# Minibinder design against a Micrococcaceae acyl dehydratase

This site on an acyl dehydratase from Micrococcaceae posed a mixed chemical problem. An exposed strand edge offered backbone groups for hydrogen bonding, the neighbouring helices presented methionine, valine and aromatic side chains, and the surrounding loops set charged residues among hydrophobic ones. A binder had to cover the nonpolar surface without stranding the polar groups beside it.

Target sequence: MNFSELTLGQEIGSRTLEISRADLIKYAGASGDFNPIHWNDRFAREVELPGVIAHGMFTMGAAVQLVTDWVGDPSAVTAYGTRFTKPVPVADLAGAPGAVVQILGVIGALNAEAFTARVDLAVTLDGQKVLVKAQATVRVA

Starting binder, 81 residues: MTKEELKQRRIDIKAESISTILDLLKTANEELGGSVDFELEEDEDGELIVVRKENEEKKDNRGFTVASAIVIMQLLVKFLL

Co-folded model of the target and the binder:
Amino acid sequence: MNFSELTLGQEIGSRTLEISRADLIKYAGASGDFNPIHWNDRFAREVELPGVIAHGMFTMGAAVQLVTDWVGDPSAVTAYGTRFTKPVPVADLAGAPGAVVQILGVIGALNAEAFTARVDLAVTLDGQKVLVKAQATVRVA
Amino acid sequence: MTKEELKQRRIDIKAESISTILDLLKTANEELGGSVDFELEEDEDGELIVVRKENEEKKDNRGFTVASAIVIMQLLVKFLL
């Protein structure tokens, strides 16, 4: 992948992220984040969430996978950030995913002096962004 | 509890959740002598912002980097698989 081959507005890829209640339990164990909004519907509703929601950092981590797979080298990522705007409710469903999130990566800026690209990640649930200004800066040789 | 108080409680609870994972990354950064800044901020609209950037003034790349944080974040996700 060469910097000169990149163009503004270029789609680097897309993927669908399926999330289950079981996934959130495993992620809680791996991350140490046992906040009850991720496993207790009653608690989540008491604070006016629609029920159990996915960890924001889970969604952020899954989304950046699109970037690291595209560049082929995680060391090329020099910056990454996002705003967390909408929760991702994860329903308790048998035989179906509790939430389905769409992830699309688009080149939003190119810096020819630094040989970097900014990838803008569109991360949506039912057509609504759950991350806003989800952006990764990538060094491209 | 007022509508505004409940909204702030919800933001605080979500911030605590995010901070737990950022503390893991901060610990790794400190143990490895890294130069990565991890910030959690609340904006004017109550949205939570996470930014990770290498400190360019620090030339020492032997420690924890943004790439290391990205790998840890991805491993936490992939642990499910």

The binder's first helix lay along the target from Asp33 to Leu49 and also reached Met57. Its second strand paired with the target strand running through Tyr80 to Phe84, while its second helix covered the target helix from Met57 to Thr68 and the surface on either side.

Every structure and every verdict on binding here came from prediction, not measurement. Each candidate was made from, and compared with, the best design up to that point, called the parent.

## The second helix and its surroundings

The first candidate carried Ala67→Gly in the binder's second helix, and the modelled interface improved. Alanine had rested against target Ser75, whereas glycine only grazed Pro74, Ser75 and Val77. Removing the methyl group may have let the helix settle more comfortably against this surface, although the contacts alone did not establish that. This candidate became the parent.

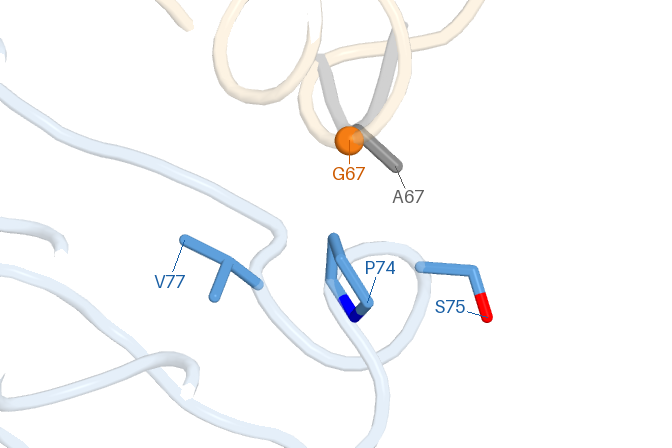
Binder Ala67→Gly is shown beside target Pro74, Ser75 and Val77, with the old side chain in gray, the new residue in orange and the target's residues in blue. In every panel, a dashed line is a polar contact in that particular model; only those that persist from model to model count as bonds in the text.

When Glu16→Thr in the first helix was combined with Met73→Tyr in the second, the modelled interface deteriorated sharply. The binder could no longer be placed reliably. In the parent, Glu16 had only brushed target Asn35, while Met73 lay against Met57, Met60 and Gly61. A flexible methionine can follow the shallow surface over a helical glycine, where a rigid tyrosine might not fit. That made position 73 the likelier cause, but neither change was tested alone, and both were dropped.

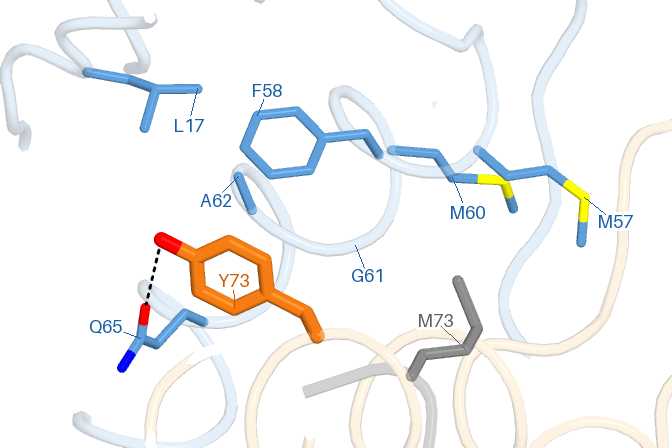
Binder Met73→Tyr is shown among target residues including Met57, Phe58, Met60 and Gly61.

Phe79→Gly, in the loop after the second helix, improved the modelled interface greatly. The phenylalanine had made no lasting contact with the target. Glycine came lightly against target Lys26 and Ala30, and binder Leu80 lost its packing on Lys26. These small shifts did not explain so large a gain, though shedding an unused ring may have let the chain end lie more easily. Gly79 joined Gly67 in the parent.

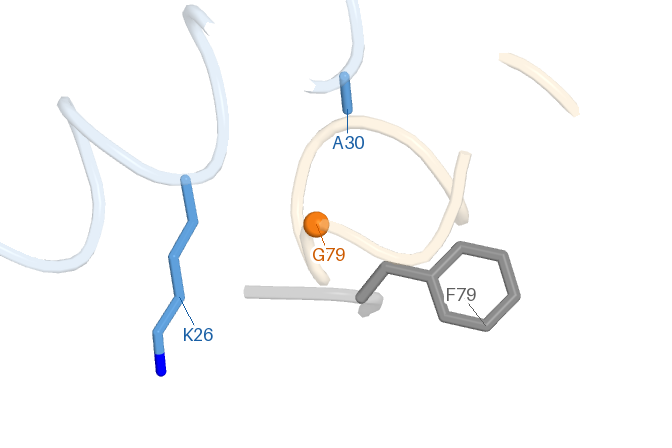
Binder Phe79→Gly is shown near target Lys26 and Ala30.

## The strand edge and the first helix

The next candidate introduced Glu47→Arg in the binder's second strand, and the modelled interface deteriorated badly. Glutamate had formed a salt bridge with target Arg83 and touched Thr85. Arginine instead hydrogen-bonded to the backbone of target Gly81 and Lys133 and lay along Thr82 and Arg83. New contacts appeared elsewhere, but binder Ile13 and Ser17 lost interactions with target Asn35, and binder Arg10 left target Leu49. A long, positive side chain beside Arg83 probably shifted the binder at the expense of its first helix. The parent kept Glu47.

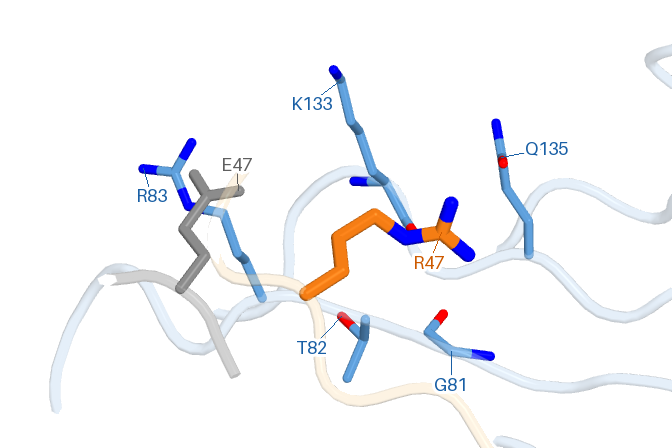
Binder Glu47→Arg is shown with target Gly81, Thr82, Arg83 and Lys133, with the old binder laid onto the new pose.

A large deterioration of the modelled interface followed Leu6→Phe, near the start of the first helix. Leucine had touched target Val47 and Glu48, but the ring reached only Glu48. Binder Ile13 picked up contact with Val47, while Ile21 lost target Asp33, and Arg52 lost both target Met60 and its backbone hydrogen bond with Tyr80. Such distant losses suggested that the bulkier residue had tilted the binder. Leu6 stayed.

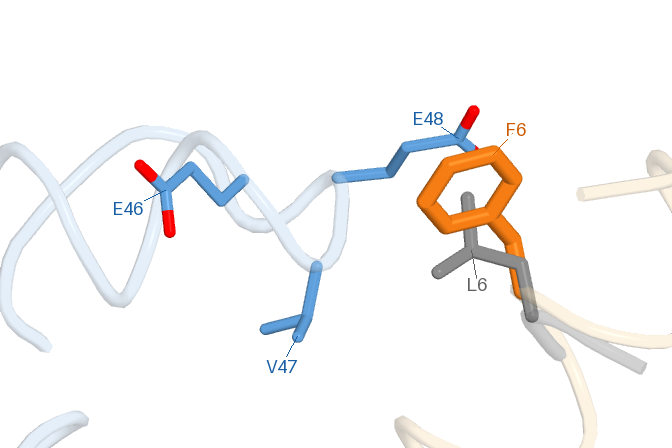
Binder Leu6→Phe is shown against target Glu46, Val47 and Glu48.

With Ile18→Glu, farther along the same helix, the modelled interface deteriorated severely. Isoleucine had packed against target Met57 and Phe84, whereas glutamate made only glancing contact with Phe84. A carboxylate is costly to take out of water, and these nonpolar neighbours presumably offered nothing in return. The change was set aside.

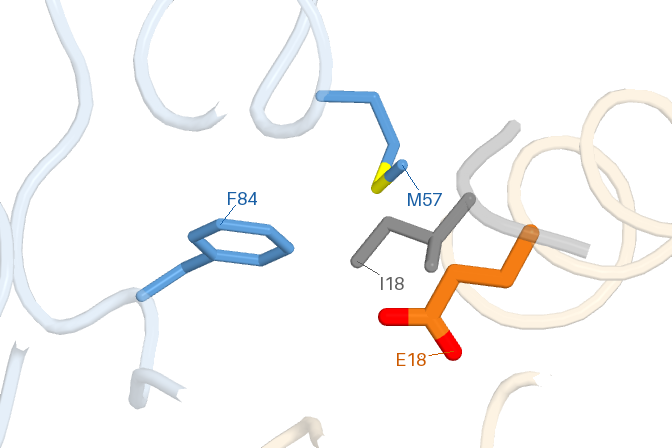
Binder Ile18→Glu is shown with target Met57 and Phe84.

One helical turn later came Ile21→Met, with which the modelled interface deteriorated, though less steeply. The branched isoleucine had touched target Tyr27, Ser31, Asp33 and Met57, and methionine retained only Met57. Since both side chains are hydrophobic, shape seemed to matter here as well as polarity. Ile21 was retained.

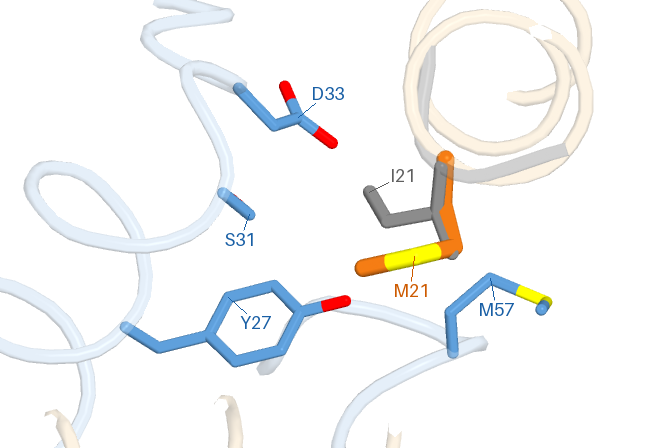
Binder Ile21→Met is shown amid target Tyr27, Ser31, Asp33 and Met57.

## The hydrophobic centre and its polar borders

Pairing Ile18→Met in the first helix with Ile70→Lys in the second made the modelled interface deteriorate greatly. No dependable arrangement of the complex emerged. In the parent, Ile18 had covered target Met57 and Phe84, and Ile70 had sat against Val64, Val77 and Tyr80. Burying a lysine charge in that nonpolar patch was a plausible cause, but the loss of branching at position 18 could also have contributed. Neither change was carried forward.

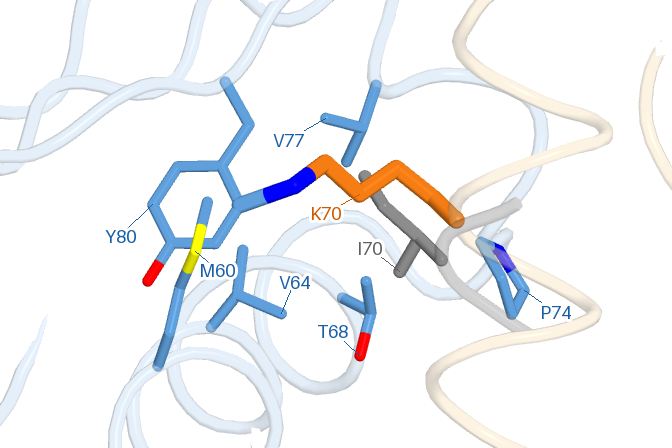
Binder Ile70→Lys is shown with target residues including Val64, Val77 and Tyr80.

Another candidate combined Ser17→Asn with Gln74→Ser, and its modelled interface deteriorated heavily. The binder's position became uncertain. Both original residues had been hydrogen-bonded to the target: Ser17 in the first helix to Asp33 and His38, and Gln74 in the second to Gln65 and Thr68. Hydrogen bonds depend on reach and angle, so asparagine may have been too long, serine too short, or both. The parent was unchanged.

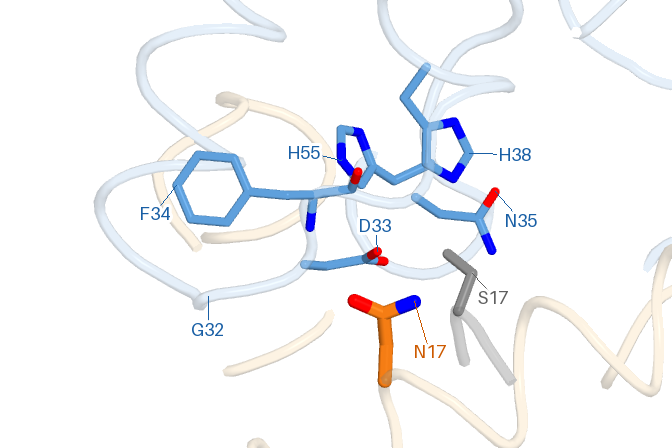
Binder Ser17→Asn is shown near target Asp33, Asn35 and His38, with the variant laid onto the parent's pose.

For Val50→Trp, in the middle of the pairing strand, the deterioration of the modelled interface was large. Valine had packed against target Met60 and Phe84 while its backbone bonded to Thr82. Tryptophan touched Met60 and Tyr80 but gave up Phe84 and that backbone bond. Binder Leu48 gained packing on Phe84, yet Ile18, Ile21 and Glu47 each lost contact with a target partner. The indole was probably too large to fit without prying the strands apart, and Val50 remained.

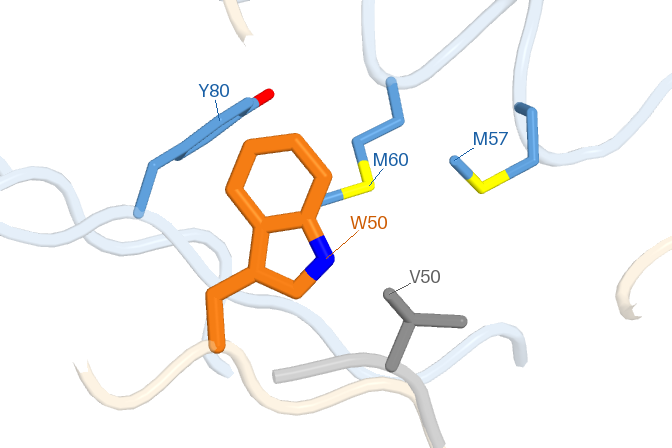
Binder Val50→Trp is shown with target Met57, Met60 and Tyr80, with the old binder laid onto the new pose.

After Leu22→Gln in the first helix, the modelled interface deteriorated drastically. Leucine had only skimmed target Met57, yet the candidate had no trustworthy placement, a result that direct contacts did not explain. Leu22 may have supported the binder's own hydrophobic core, where a polar amide would be unwelcome. The change was discarded.

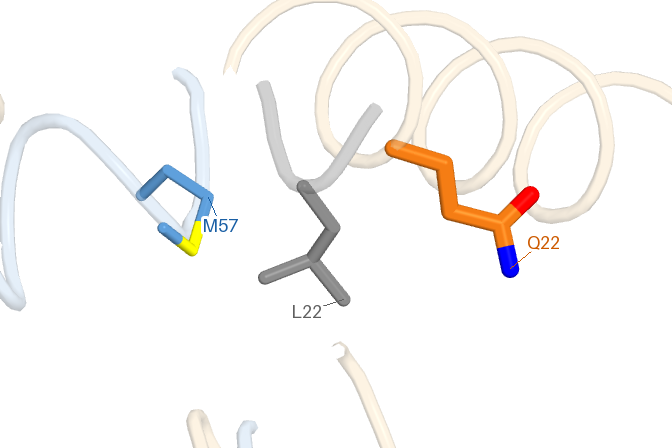
Binder Leu22→Gln is shown beside target Met57.

## The strand ends and the surface around target Val47

Glu54→Asp, at the far end of the second strand, left the modelled interface essentially unchanged. Both residues made the same backbone hydrogen bond with target Thr78. Because that interaction used the main chain, shortening the acidic side chain apparently mattered little. The parent kept Glu54.

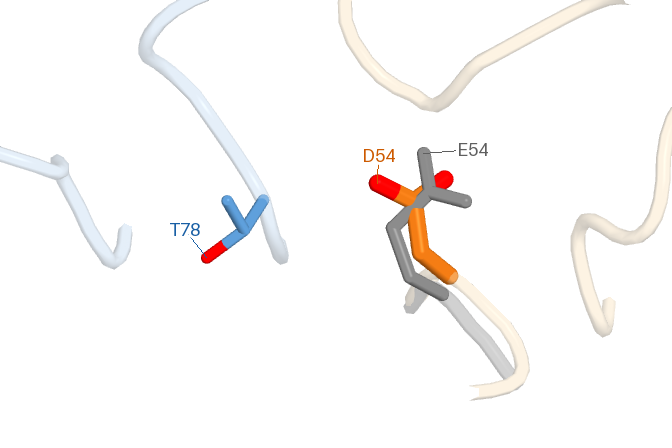
Binder Glu54→Asp is shown next to target Thr78.

Ile13→Leu in the first helix arrived together with Arg52→Ile in the second strand, and the modelled interface improved substantially. Leu13 preserved the backbone hydrogen bond to target Asn35 and the packing on Ile37 and Phe43, and it also reached Val47. Ile52 held the backbone pairing with target Tyr80 but lost arginine's contact with Met60, while binder Glu47 gained packing on target Arg83. Leucine generally suits helices and isoleucine suits strands, so either change might have steadied the binding shape. Their contributions could not be separated, and both passed into the new parent.

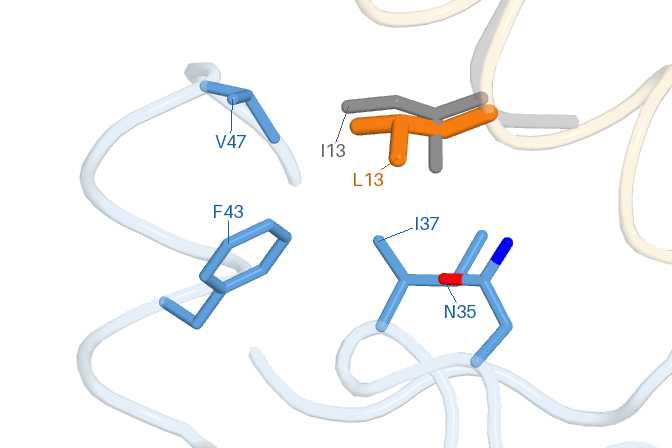
Binder Ile13→Leu is shown with target Asn35, Ile37, Phe43 and Val47.

With Arg10→Met in the first helix, the modelled interface held about level. Arginine had formed a salt bridge with target Glu48, hydrogen-bonded to the Val47 backbone and packed along Val47 to Leu49. Methionine kept only the packing on Val47 and Leu49. This suggested that nonpolar contact did much of the work, as exposed salt bridges compete with water. Arg10 stayed in the parent.

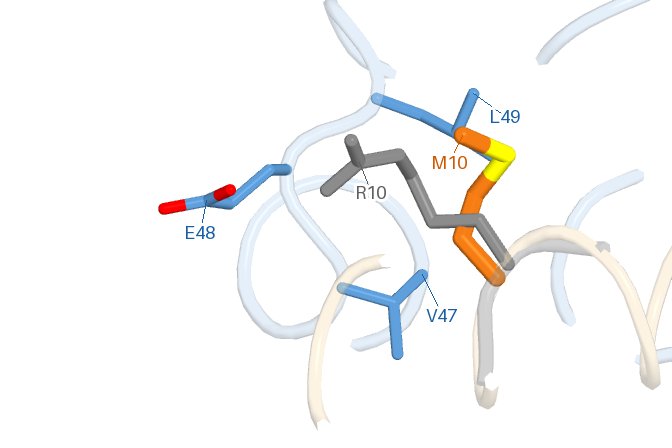
Binder Arg10→Met is shown alongside target Val47, Glu48 and Leu49.

Placing Glu16→Pro within the first helix caused the modelled interface to deteriorate. Glutamate's faint contact with target Asn35 disappeared, and binder Arg10, Leu13 and Ser17 lost packing on target Glu48, Ile37 and Asn35, respectively. Proline lacks the amide hydrogen needed for helical hydrogen bonding, so it probably distorted the segment carrying those residues. It was not adopted.

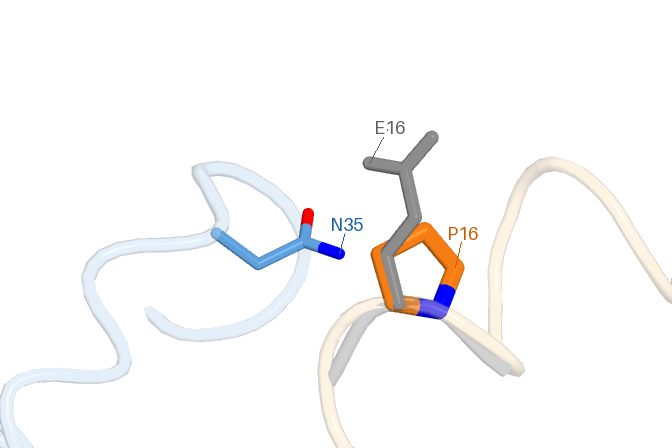
Binder Glu16→Pro is shown near target Asn35.

The combination of Glu47→Tyr and Ile70→Ser made no appreciable difference to the modelled interface. Tyr47 still lay against target Arg83 and Thr85, without glutamate's salt bridge or hydrogen bond. Ser70 kept target Val64 but lost Val77 and Tyr80. The contacts did not explain why these losses cost so little, and one change might have offset the other. Both positions tolerated neutral replacements here, consistent with positive charge or side-chain length having been the difficulty with Arg47 and perhaps Lys70. The parent was retained.

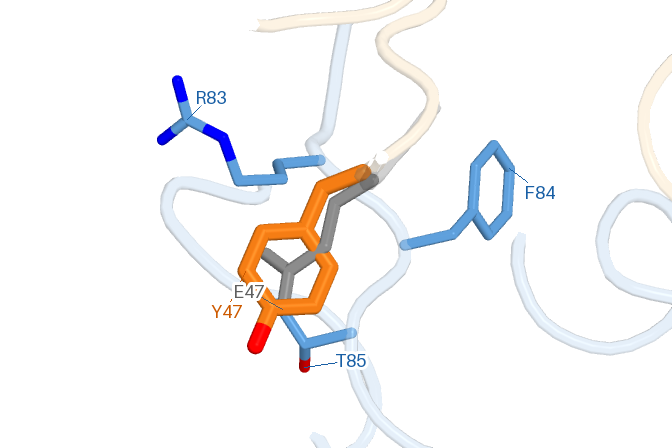
Binder Glu47→Tyr is shown with target Arg83, Phe84 and Thr85.

## The whole interface

The best design carried Ile13→Leu, Arg52→Ile, Ala67→Gly and Phe79→Gly. Its modelled interface was confidently predicted and greatly improved over that of the starting binder.

Final sequence: MTKEELKQRRIDLKAESISTILDLLKTANEELGGSVDFELEEDEDGELIVVIKENEEKKDNRGFTVGSAIVIMQLLVKGLL

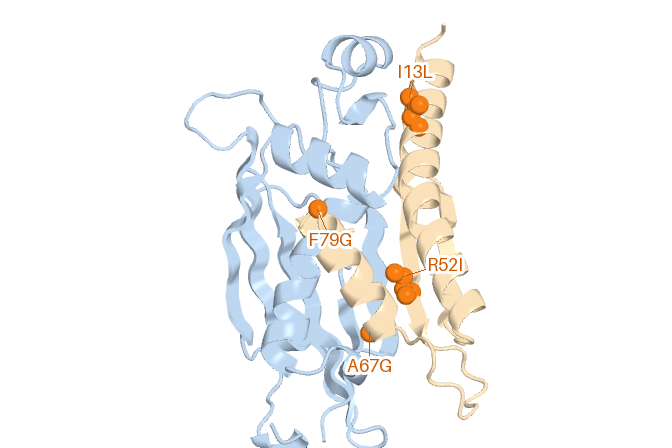
The final complex is shown with the target in pale blue, the binder in pale orange and the side chains that differ from the start as orange spheres.

The predictions favored compact, branched hydrophobic residues at binder positions 18, 21 and 50, covering target Met57, Met60 and Phe84, together with backbone pairing along the target strand from Thr78 to Phe84. They preferred leucine at positions 6 and 22 and glycine at 67 and 79. Leu13 and Ile52 were favored as a pair. Flexible Met73 and the hydrogen-bonding Ser17 and Gln74 also looked worth preserving, although the evidence came only from combined changes.

Binder positions 10 and 54 allowed some latitude, as did 47 and 70 when changed together. The predictions disfavored bulky rings at 6 and 50, a negative charge at 18, arginine at 47, a polar residue at 22 and proline within the first helix, and they gave reason for caution about lysine at 70 and tyrosine at 73.